# Fitting an antibody to the strands and loops of uS17c

The surface this antibody covers on the small ribosomal subunit protein uS17c is a set of strands bordered by loops. The strands offer valine, isoleucine and methionine side chains among charged and polar neighbors, and the loops carry several lysines.

The target: MRQNFVGMVVSNAMEKTVKVKVIRQKLHPIVLKTMKTHKNYLAHDENQLCALGDVVRIEACRPLSKHKKFSVAEIVQSKKV

The starting antibody Fv: VH: QVQLQESGAEVMKPGASVKISCKATGYTSTRYYIEWVKQRPGHGLEWIGEISLNSGYAYYNEKFKGKATFTADTSSNTAYMQLSSLTSEDSAVYYCARGFLDLDYWGQGTTLTVSS VL: DIELTQSPATLSVTPGDSVSLSCRASQSVIRVLHWYQQKSHESPRLLIKYADTLESGIPSRFSGSGSGTDFTLSINSVETEDFGMYFCQQIMGNSLTFGGGTKLEIK

Folding the sequences together gives this model.
Amino acid sequence: MRQNFVGMVVSNAMEKTVKVKVIRQKLHPIVLKTMKTHKNYLAHDENQLCALGDVVRIEACRPLSKHKKFSVAEIVQSKKV
Amino acid sequence: QVQLQESGAEVMKPGASVKISCKATGYTSTRYYIEWVKQRPGHGLEWIGEISLNSGYAYYNEKFKGKATFTADTSSNTAYMQLSSLTSEDSAVYYCARGFLDLDYWGQGTTLTVSS
Amino acid sequence: DIELTQSPATLSVTPGDSVSLSCRASQSVIRVLHWYQQKSHESPRLLIKYADTLESGIPSRFSGSGSGTDFTLSINSVETEDFGMYFCQQIMGNSLTFGGGTKLEIK
């Protein structure tokens, strides 16, 4: 099971990368107990579809850089009308 | 037309257990949980916890661990909440709701009365 | 857990009045704050999601604002059908909590 969670885009200033503040994280109880968690994650946004304030689901992927190990799987709610 | 249909009202004696059902219809998306919410007369809304109808994983408010147990029947898209060792404090209306981050559809509520 | 404090506890108003209801969070919920209406003998109904987005089918006299810790639900020109309970809700950190509610009642 891939680690994934829902968060809000709090920065999209970087090329193909968004910073996502965690809202909720759904993991198997055993995995959650043993894993390091953060309030923010960098996530890959290949097509640069995410806007500031969007609610997104991100999921673990192969490391893309030292600090980028997640990608945007879905835009749950767009802040823009 | 998303619908959540709860089981009927229950009158129970202290110390008993009760099982409330919530049948979900009208959607196929797997992102949603069934949220369980307690409302006592003159009180606000208390979140009990949630269950995924697809995975069966349940998450509980710490306050209700040991009181509530969630199960799901994926073949009938029905969630169940069992309340054990009933006391008068368990007398309430119990709602199920479809949730992701907000609770957009609610069941009609199940009234539970615990009296001797 | 994040506490949500709603104020006032009760608002007594005449139809046609405009009102504002407050919800304050003990820590930031960014904009992930939702509002519900519950009329007597009914289930709650989602009114506003993500602080300011009106749910489909909800009259435009309802609006929401705020971010972080301070949020407001506004009703422009209250109608008789609007009387009831109003709750705010958040879910940060996998802990879903409701505010204590505001009762909107006829004066």

All structures and effects on binding here are computed predictions, not measurements. Numbering runs sequentially along each chain. Antibody residues are marked heavy or light, and all others belong to the target.

## The strands and their rim

The first variant makes three mutations: Y to L at heavy position 33, F to P at heavy position 100 and G to Y at light position 93. The predicted outcome is a large loss of binding, with no reliable placement on the target. In the starting design, heavy Y33 rests on K26, and light G93 makes a backbone hydrogen bond with I23. Heavy F100 covers V6 and V76 while its backbone bonds to R24. Proline lacks an amide hydrogen and restricts the backbone, so it may disturb that arrangement, though any of the three could be responsible.

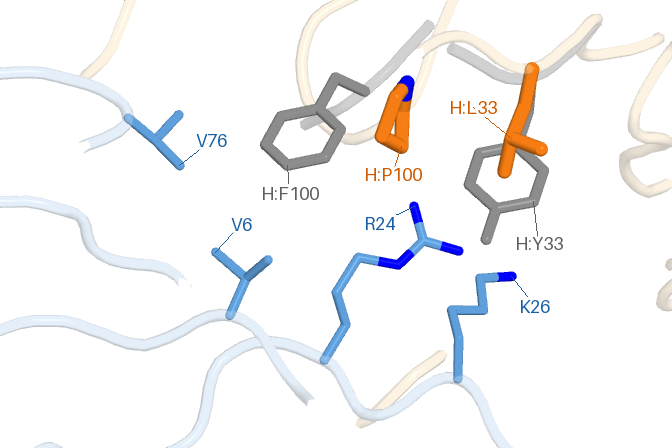
Heavy F100P and Y33L overlaid on the earlier pose near V6, R24, K26 and V76, with old side chains gray, new ones orange and target residues blue. In every panel, a dashed line is a polar contact in that particular model; a bond that most other predictions lack is treated as absent in the text.

Next come Y to L at heavy position 59, Y to D at light position 50 and N to T at light position 94: a much worse predicted binder, with no dependable pose. Heavy Y59 originally lies against K26, light Y50 against V55 and Q77, and light N94 hydrogen-bonds to R24 and the Q25 backbone. A charged aspartate seems a poor partner for V55, and threonine may not reach asparagine's partners.

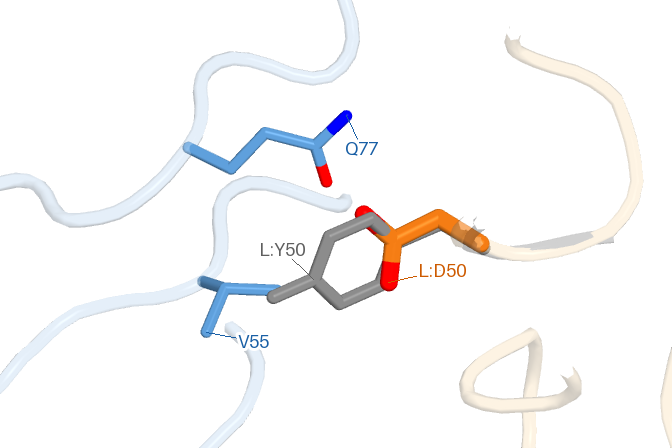
Light Y50D overlaid on the earlier pose beside V55 and Q77.

With Y to F at heavy position 33 and Y to S at heavy position 57, the binder is expected to track the starting design closely. Heavy F33 still leans on K26, while heavy S57 gives up the tyrosine's contact with H28. Neither the hydroxyl at heavy 33 nor the ring at heavy 57 appears essential here.

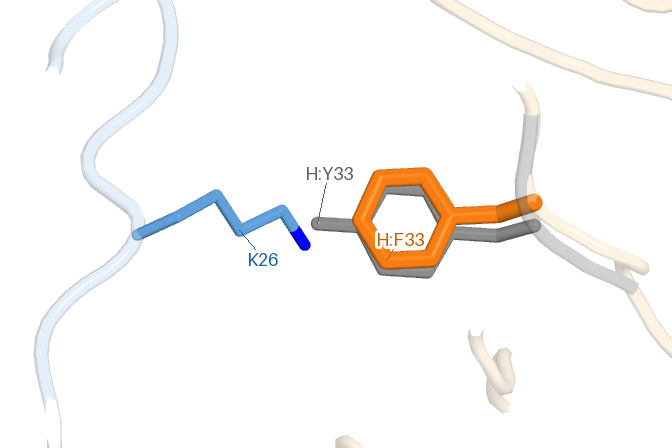
Heavy Y33F beside K26.

R to Y at heavy position 31, paired with Y to G at heavy position 57, is predicted to come out far behind the starting design. No convincing complex emerges. Tyrosine cannot reproduce heavy R31's salt bridge with E74. Since the ring at heavy 57 has just seemed dispensable, the missing charge is the likelier cause.

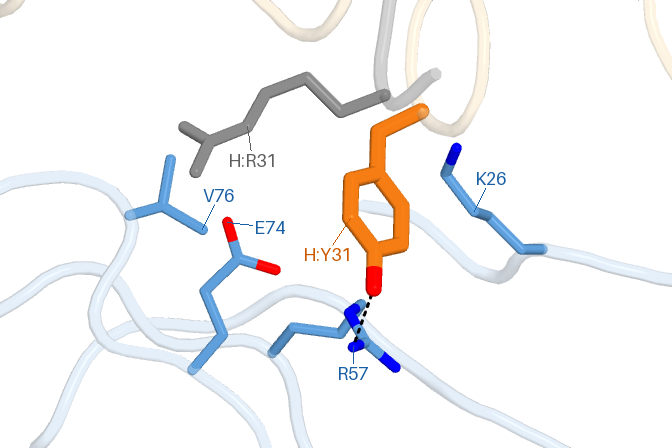
Heavy R31Y with target residues K26, R57, E74 and V76.

Y to G at heavy position 57 returns, now with F to L at heavy position 100 and T to D at light position 53. The predicted effect is favorable, and all three carry forward. Heavy L100 keeps the contacts with V6 and V76 and the backbone bond to R24, so an aliphatic side chain seems sufficient. Light D53 hydrogen-bonds to Q77, which threonine only grazed. Heavy G57 trades packing on H28 for a faint touch on P29, and heavy Y33 gains contact with R24. The new hydrogen bond may help, but no mutation can claim the gain alone.

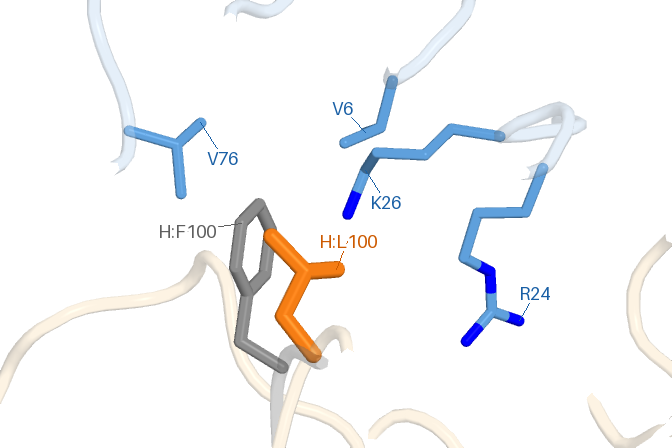
Heavy F100L among V6, R24, K26 and V76.

## Around I23 and V55

The next variant changes R to L at light position 31, Y to W at light position 50 and I to S at light position 91. Its predicted outcome is a steep drop from the best design so far, and its position on the target is unresolved. Leucine removes light R31's like-charge encounter with K79, which sounds helpful, but that arginine also packs against the lysine. Tryptophan may crowd V55 and Q77, while light I91 only brushes I23 and R24 to begin with.

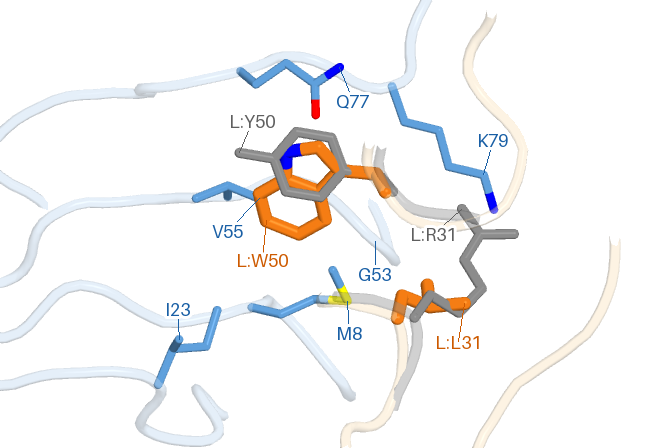
Light Y50W and R31L overlaid on the earlier pose near M8, V55, Q77 and K79.

S to L at heavy position 55, G to I at heavy position 57, L to R at heavy position 101 and V to G at light position 32: a far weaker binder by prediction, without a settled pose. The first two sites hardly touch P29. Heavy L101, however, nestles against V6, I23 and R24, and light V32 also meets I23. Putting a positive charge beside R24 while stripping cover from I23 plausibly spoils this hydrophobic patch.

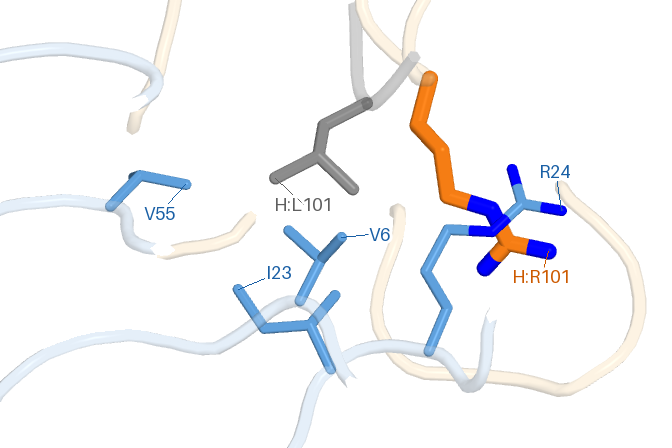
Heavy L101R overlaid on the earlier pose among V6, I23, R24 and V55.

With L to P at heavy position 101, K to L at light position 49, Y to Q at light position 50 and I to V at light position 91, the binder should badly underperform the best design so far. The prediction finds no trustworthy pose. Light K49, in the framework, has no lasting target contact, and light I91 has very little. Suspicion falls on proline, which lacks leucine's reach toward V6 and I23, and on glutamine, which gives V55 a more polar neighbor.

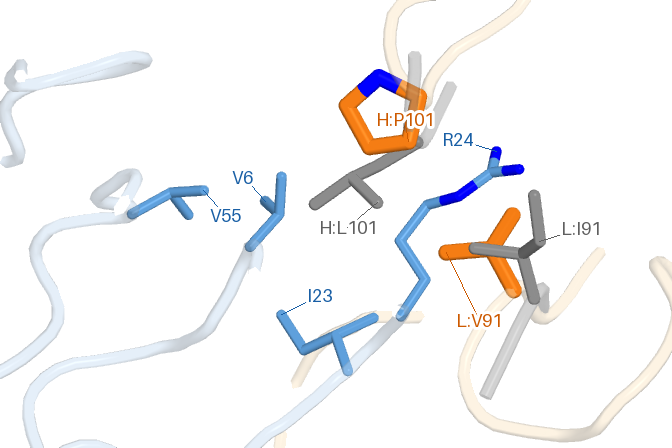
Heavy L101P and light I91V overlaid on the earlier pose near V6, I23, R24 and V55.

## The K21 edge and the L27 loop

Another variant combines S to Q at heavy position 55, A to M at heavy position 58, I to L at light position 30 and G to N at light position 93. It is predicted to come out ahead, and all four join the best design so far. Neither new heavy residue holds a steady contact. Light L30 keeps M8 and K21 but loses I23, and light N93 preserves the backbone bond to I23. Elsewhere, light D53 reaches K80 and light R31 no longer has its charge close to K79. Those electrostatic shifts could help, but the contacts at the mutated sites do not explain the gain.

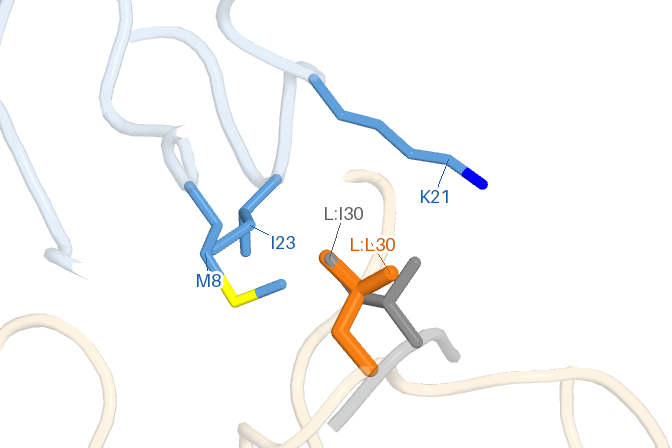
Light I30L beside M8, K21 and I23.

The predicted effect of R to G at heavy position 31, L to W at heavy position 101 and L to D at light position 30 is strongly unfavorable, leaving no credible pose. Glycine removes the salt bridge to E74 from a residue whose backbone also bonds to K26. Tryptophan may be too bulky for leucine's place against V6, I23 and R24, and aspartate replaces a hydrophobic contact with M8 and K21.

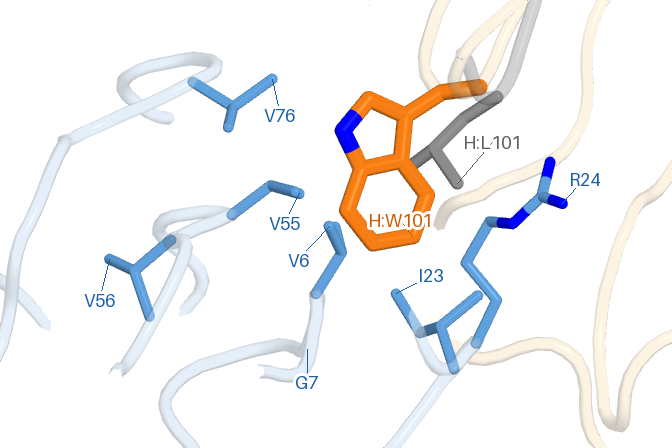
Heavy L101W overlaid on the earlier pose near V6, I23, R24, V55 and V76.

For Y to L at heavy position 59 together with Y to L at light position 50, the computed outcome is a gain in binding, and both are kept. Heavy Y59 by now only skims R24, Q25 and L27, whereas leucine settles against L27 and K33. Light L50 retains V55 and Q77. Heavy E50 picks up L27 and light N94 picks up T34, although heavy R31 loses its bond to K26, light R31 its bond to Q77 and light D53 its contact with K80. A closer fit to the loop may outweigh these losses. The same heavy mutation appears in the second variant, so its companions or the surrounding sequence evidently matter.

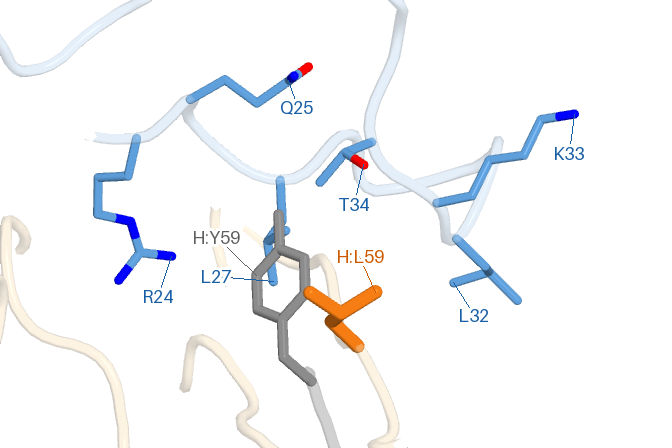
Heavy Y59L near R24, Q25, L27, K33 and T34.

Y to F at heavy position 33 and L to D at light position 30: no real change in predicted binding, and neither is adopted. Heavy F33 keeps R24 but exchanges L27 for K26, losing the tyrosine's hydrogen bond to the L27 backbone. Light D30 gives up M8 and forms a salt bridge with K21. With smaller shifts elsewhere, these trades may cancel. Aspartate's tolerance here suggests that the heavy mutations caused the trouble two variants earlier.

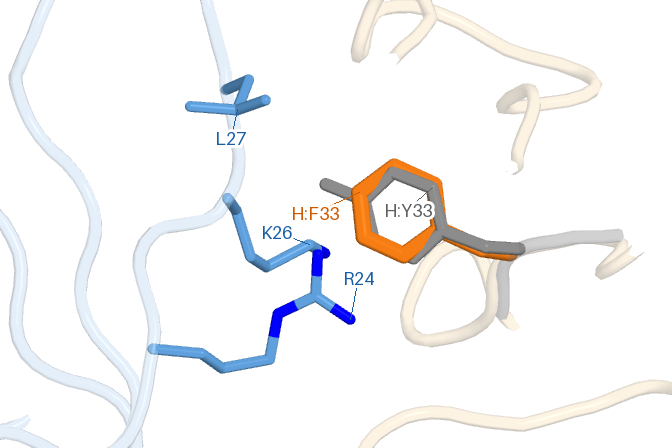
Heavy Y33F beside R24, K26 and L27.

## Around R24

With E to K at heavy position 50, M to L at heavy position 58 and D to M at light position 53, the binder is expected to fall far short of the best design so far. Its docking is uncertain. Heavy E50 pairs with R24 and touches L27, so lysine would turn attraction into repulsion. The variant also alters heavy M58, which now rests on L32, and removes light D53's hydrogen bond to Q77.

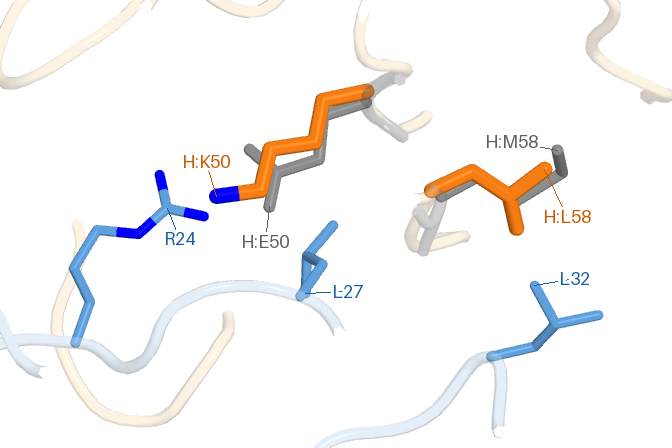
Heavy E50K and M58L overlaid on the earlier pose near R24, L27 and L32.

G to H at heavy position 57, with N to D at light position 94, should come out behind the best design so far in predicted binding. Light D94 adds a salt bridge to R24 and keeps the Q25 backbone bond, but loses T34. Heavy H57 makes no stable contact where glycine lightly touched L27, H28 and P29. Heavy Y33 loses its bond to L27, and heavy E50 and L59 both lose their packing there. The extra salt bridge apparently cannot pay for the looser loop.

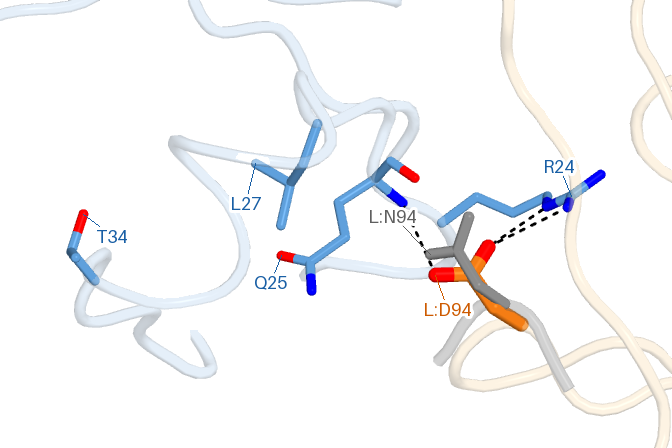
Light N94D among R24, Q25, L27 and T34.

L to G at heavy position 59, L to Y at heavy position 101 and N to V at light position 94 have a sharply unfavorable computed effect. The antibody shifts. Heavy Y101 leaves V6, I23 and R24 for V55, V76 and a hydrogen bond to Q77. Heavy G59 loses L27 and K33, and light V94 merely rests on Q25. Heavy E35 finds a salt bridge with R24, but heavy Y33 and E50 let go of L27. The new contacts seem poor substitutes for the old ones.

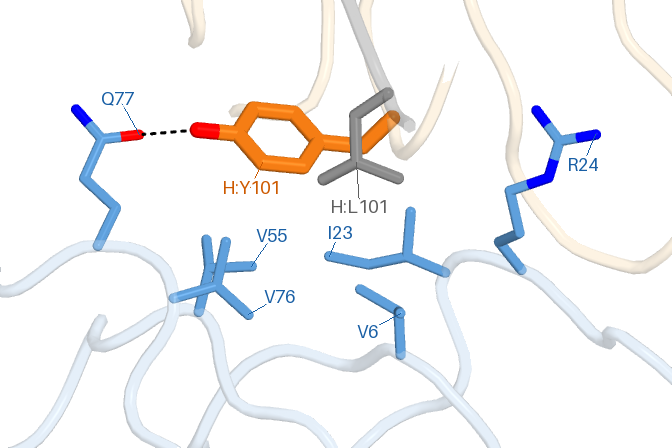
Heavy L101Y with V6, I23, R24, V55, V76 and Q77.

For R to N at heavy position 31, G to P at heavy position 57 and L to I at heavy position 101, the predicted outcome is a large loss of binding. Heavy N31 scarcely reaches E74, and heavy P57 loses glycine's slight contact with the loop. Heavy I101 meets V55 instead of V6, I23 and R24, hinting that where the side chain branches matters. Light N94 gains a hydrogen bond to R24, but heavy Y33 and E50 again lose L27.

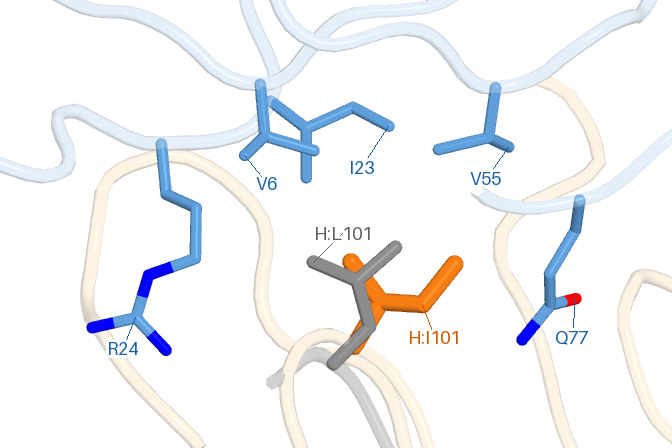
Heavy L101I with V6, I23, R24, V55 and Q77.

## The whole interface

The best design overall is the variant that adds leucines at heavy 59 and light 50. It also carries heavy Q55, G57, M58 and L100, and light L30, D53 and N93. It is predicted to bind far better than the start, with moderate confidence in the modelled interface.

The final design: VH: QVQLQESGAEVMKPGASVKISCKATGYTSTRYYIEWVKQRPGHGLEWIGEISLNQGGMLYNEKFKGKATFTADTSSNTAYMQLSSLTSEDSAVYYCARGLLDLDYWGQGTTLTVSS VL: DIELTQSPATLSVTPGDSVSLSCRASQSVLRVLHWYQQKSHESPRLLIKLADDLESGIPSRFSGSGSGTDFTLSINSVETEDFGMYFCQQIMNNSLTFGGGTKLEIK

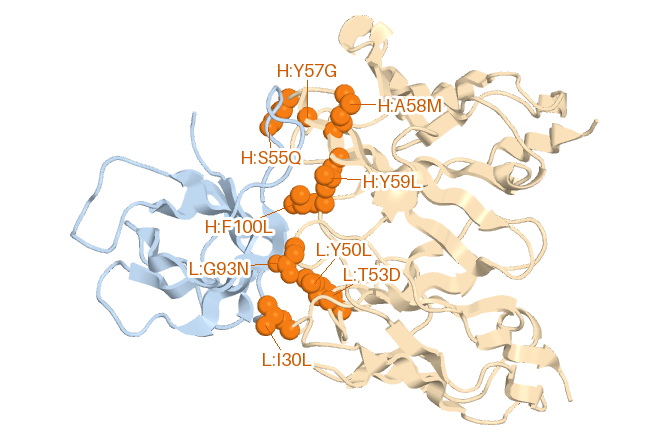
The final complex, with the target pale blue, the binder pale orange and side chains that differ from the start as orange spheres.

The predictions favor moderately sized hydrophobic side chains over the strands: leucine at heavy 100 for V6 and V76, at heavy 101 for V6, I23 and R24, and at light 50 for V55. Every variant replacing heavy L101 fares far worse, though each carries other mutations too.

Around that center, they favor arginine at heavy 31 for E74, glutamate at heavy 50 for R24, aspartate at light 53 for Q77 and asparagine at light 94 for the Q25 backbone. Backbone bonds from heavy 100 and light 93 hold R24 and I23. The L27 loop suits leucine at heavy 59, an aromatic ring at heavy 33 and a small residue at heavy 57, while light 30 seems to accept either leucine or aspartate.

They argue against positive charge facing R24, proline at heavy 100 or 101, tryptophan or a strongly polar residue at light 50, and gaining a salt bridge at the cost of broad contact with L27.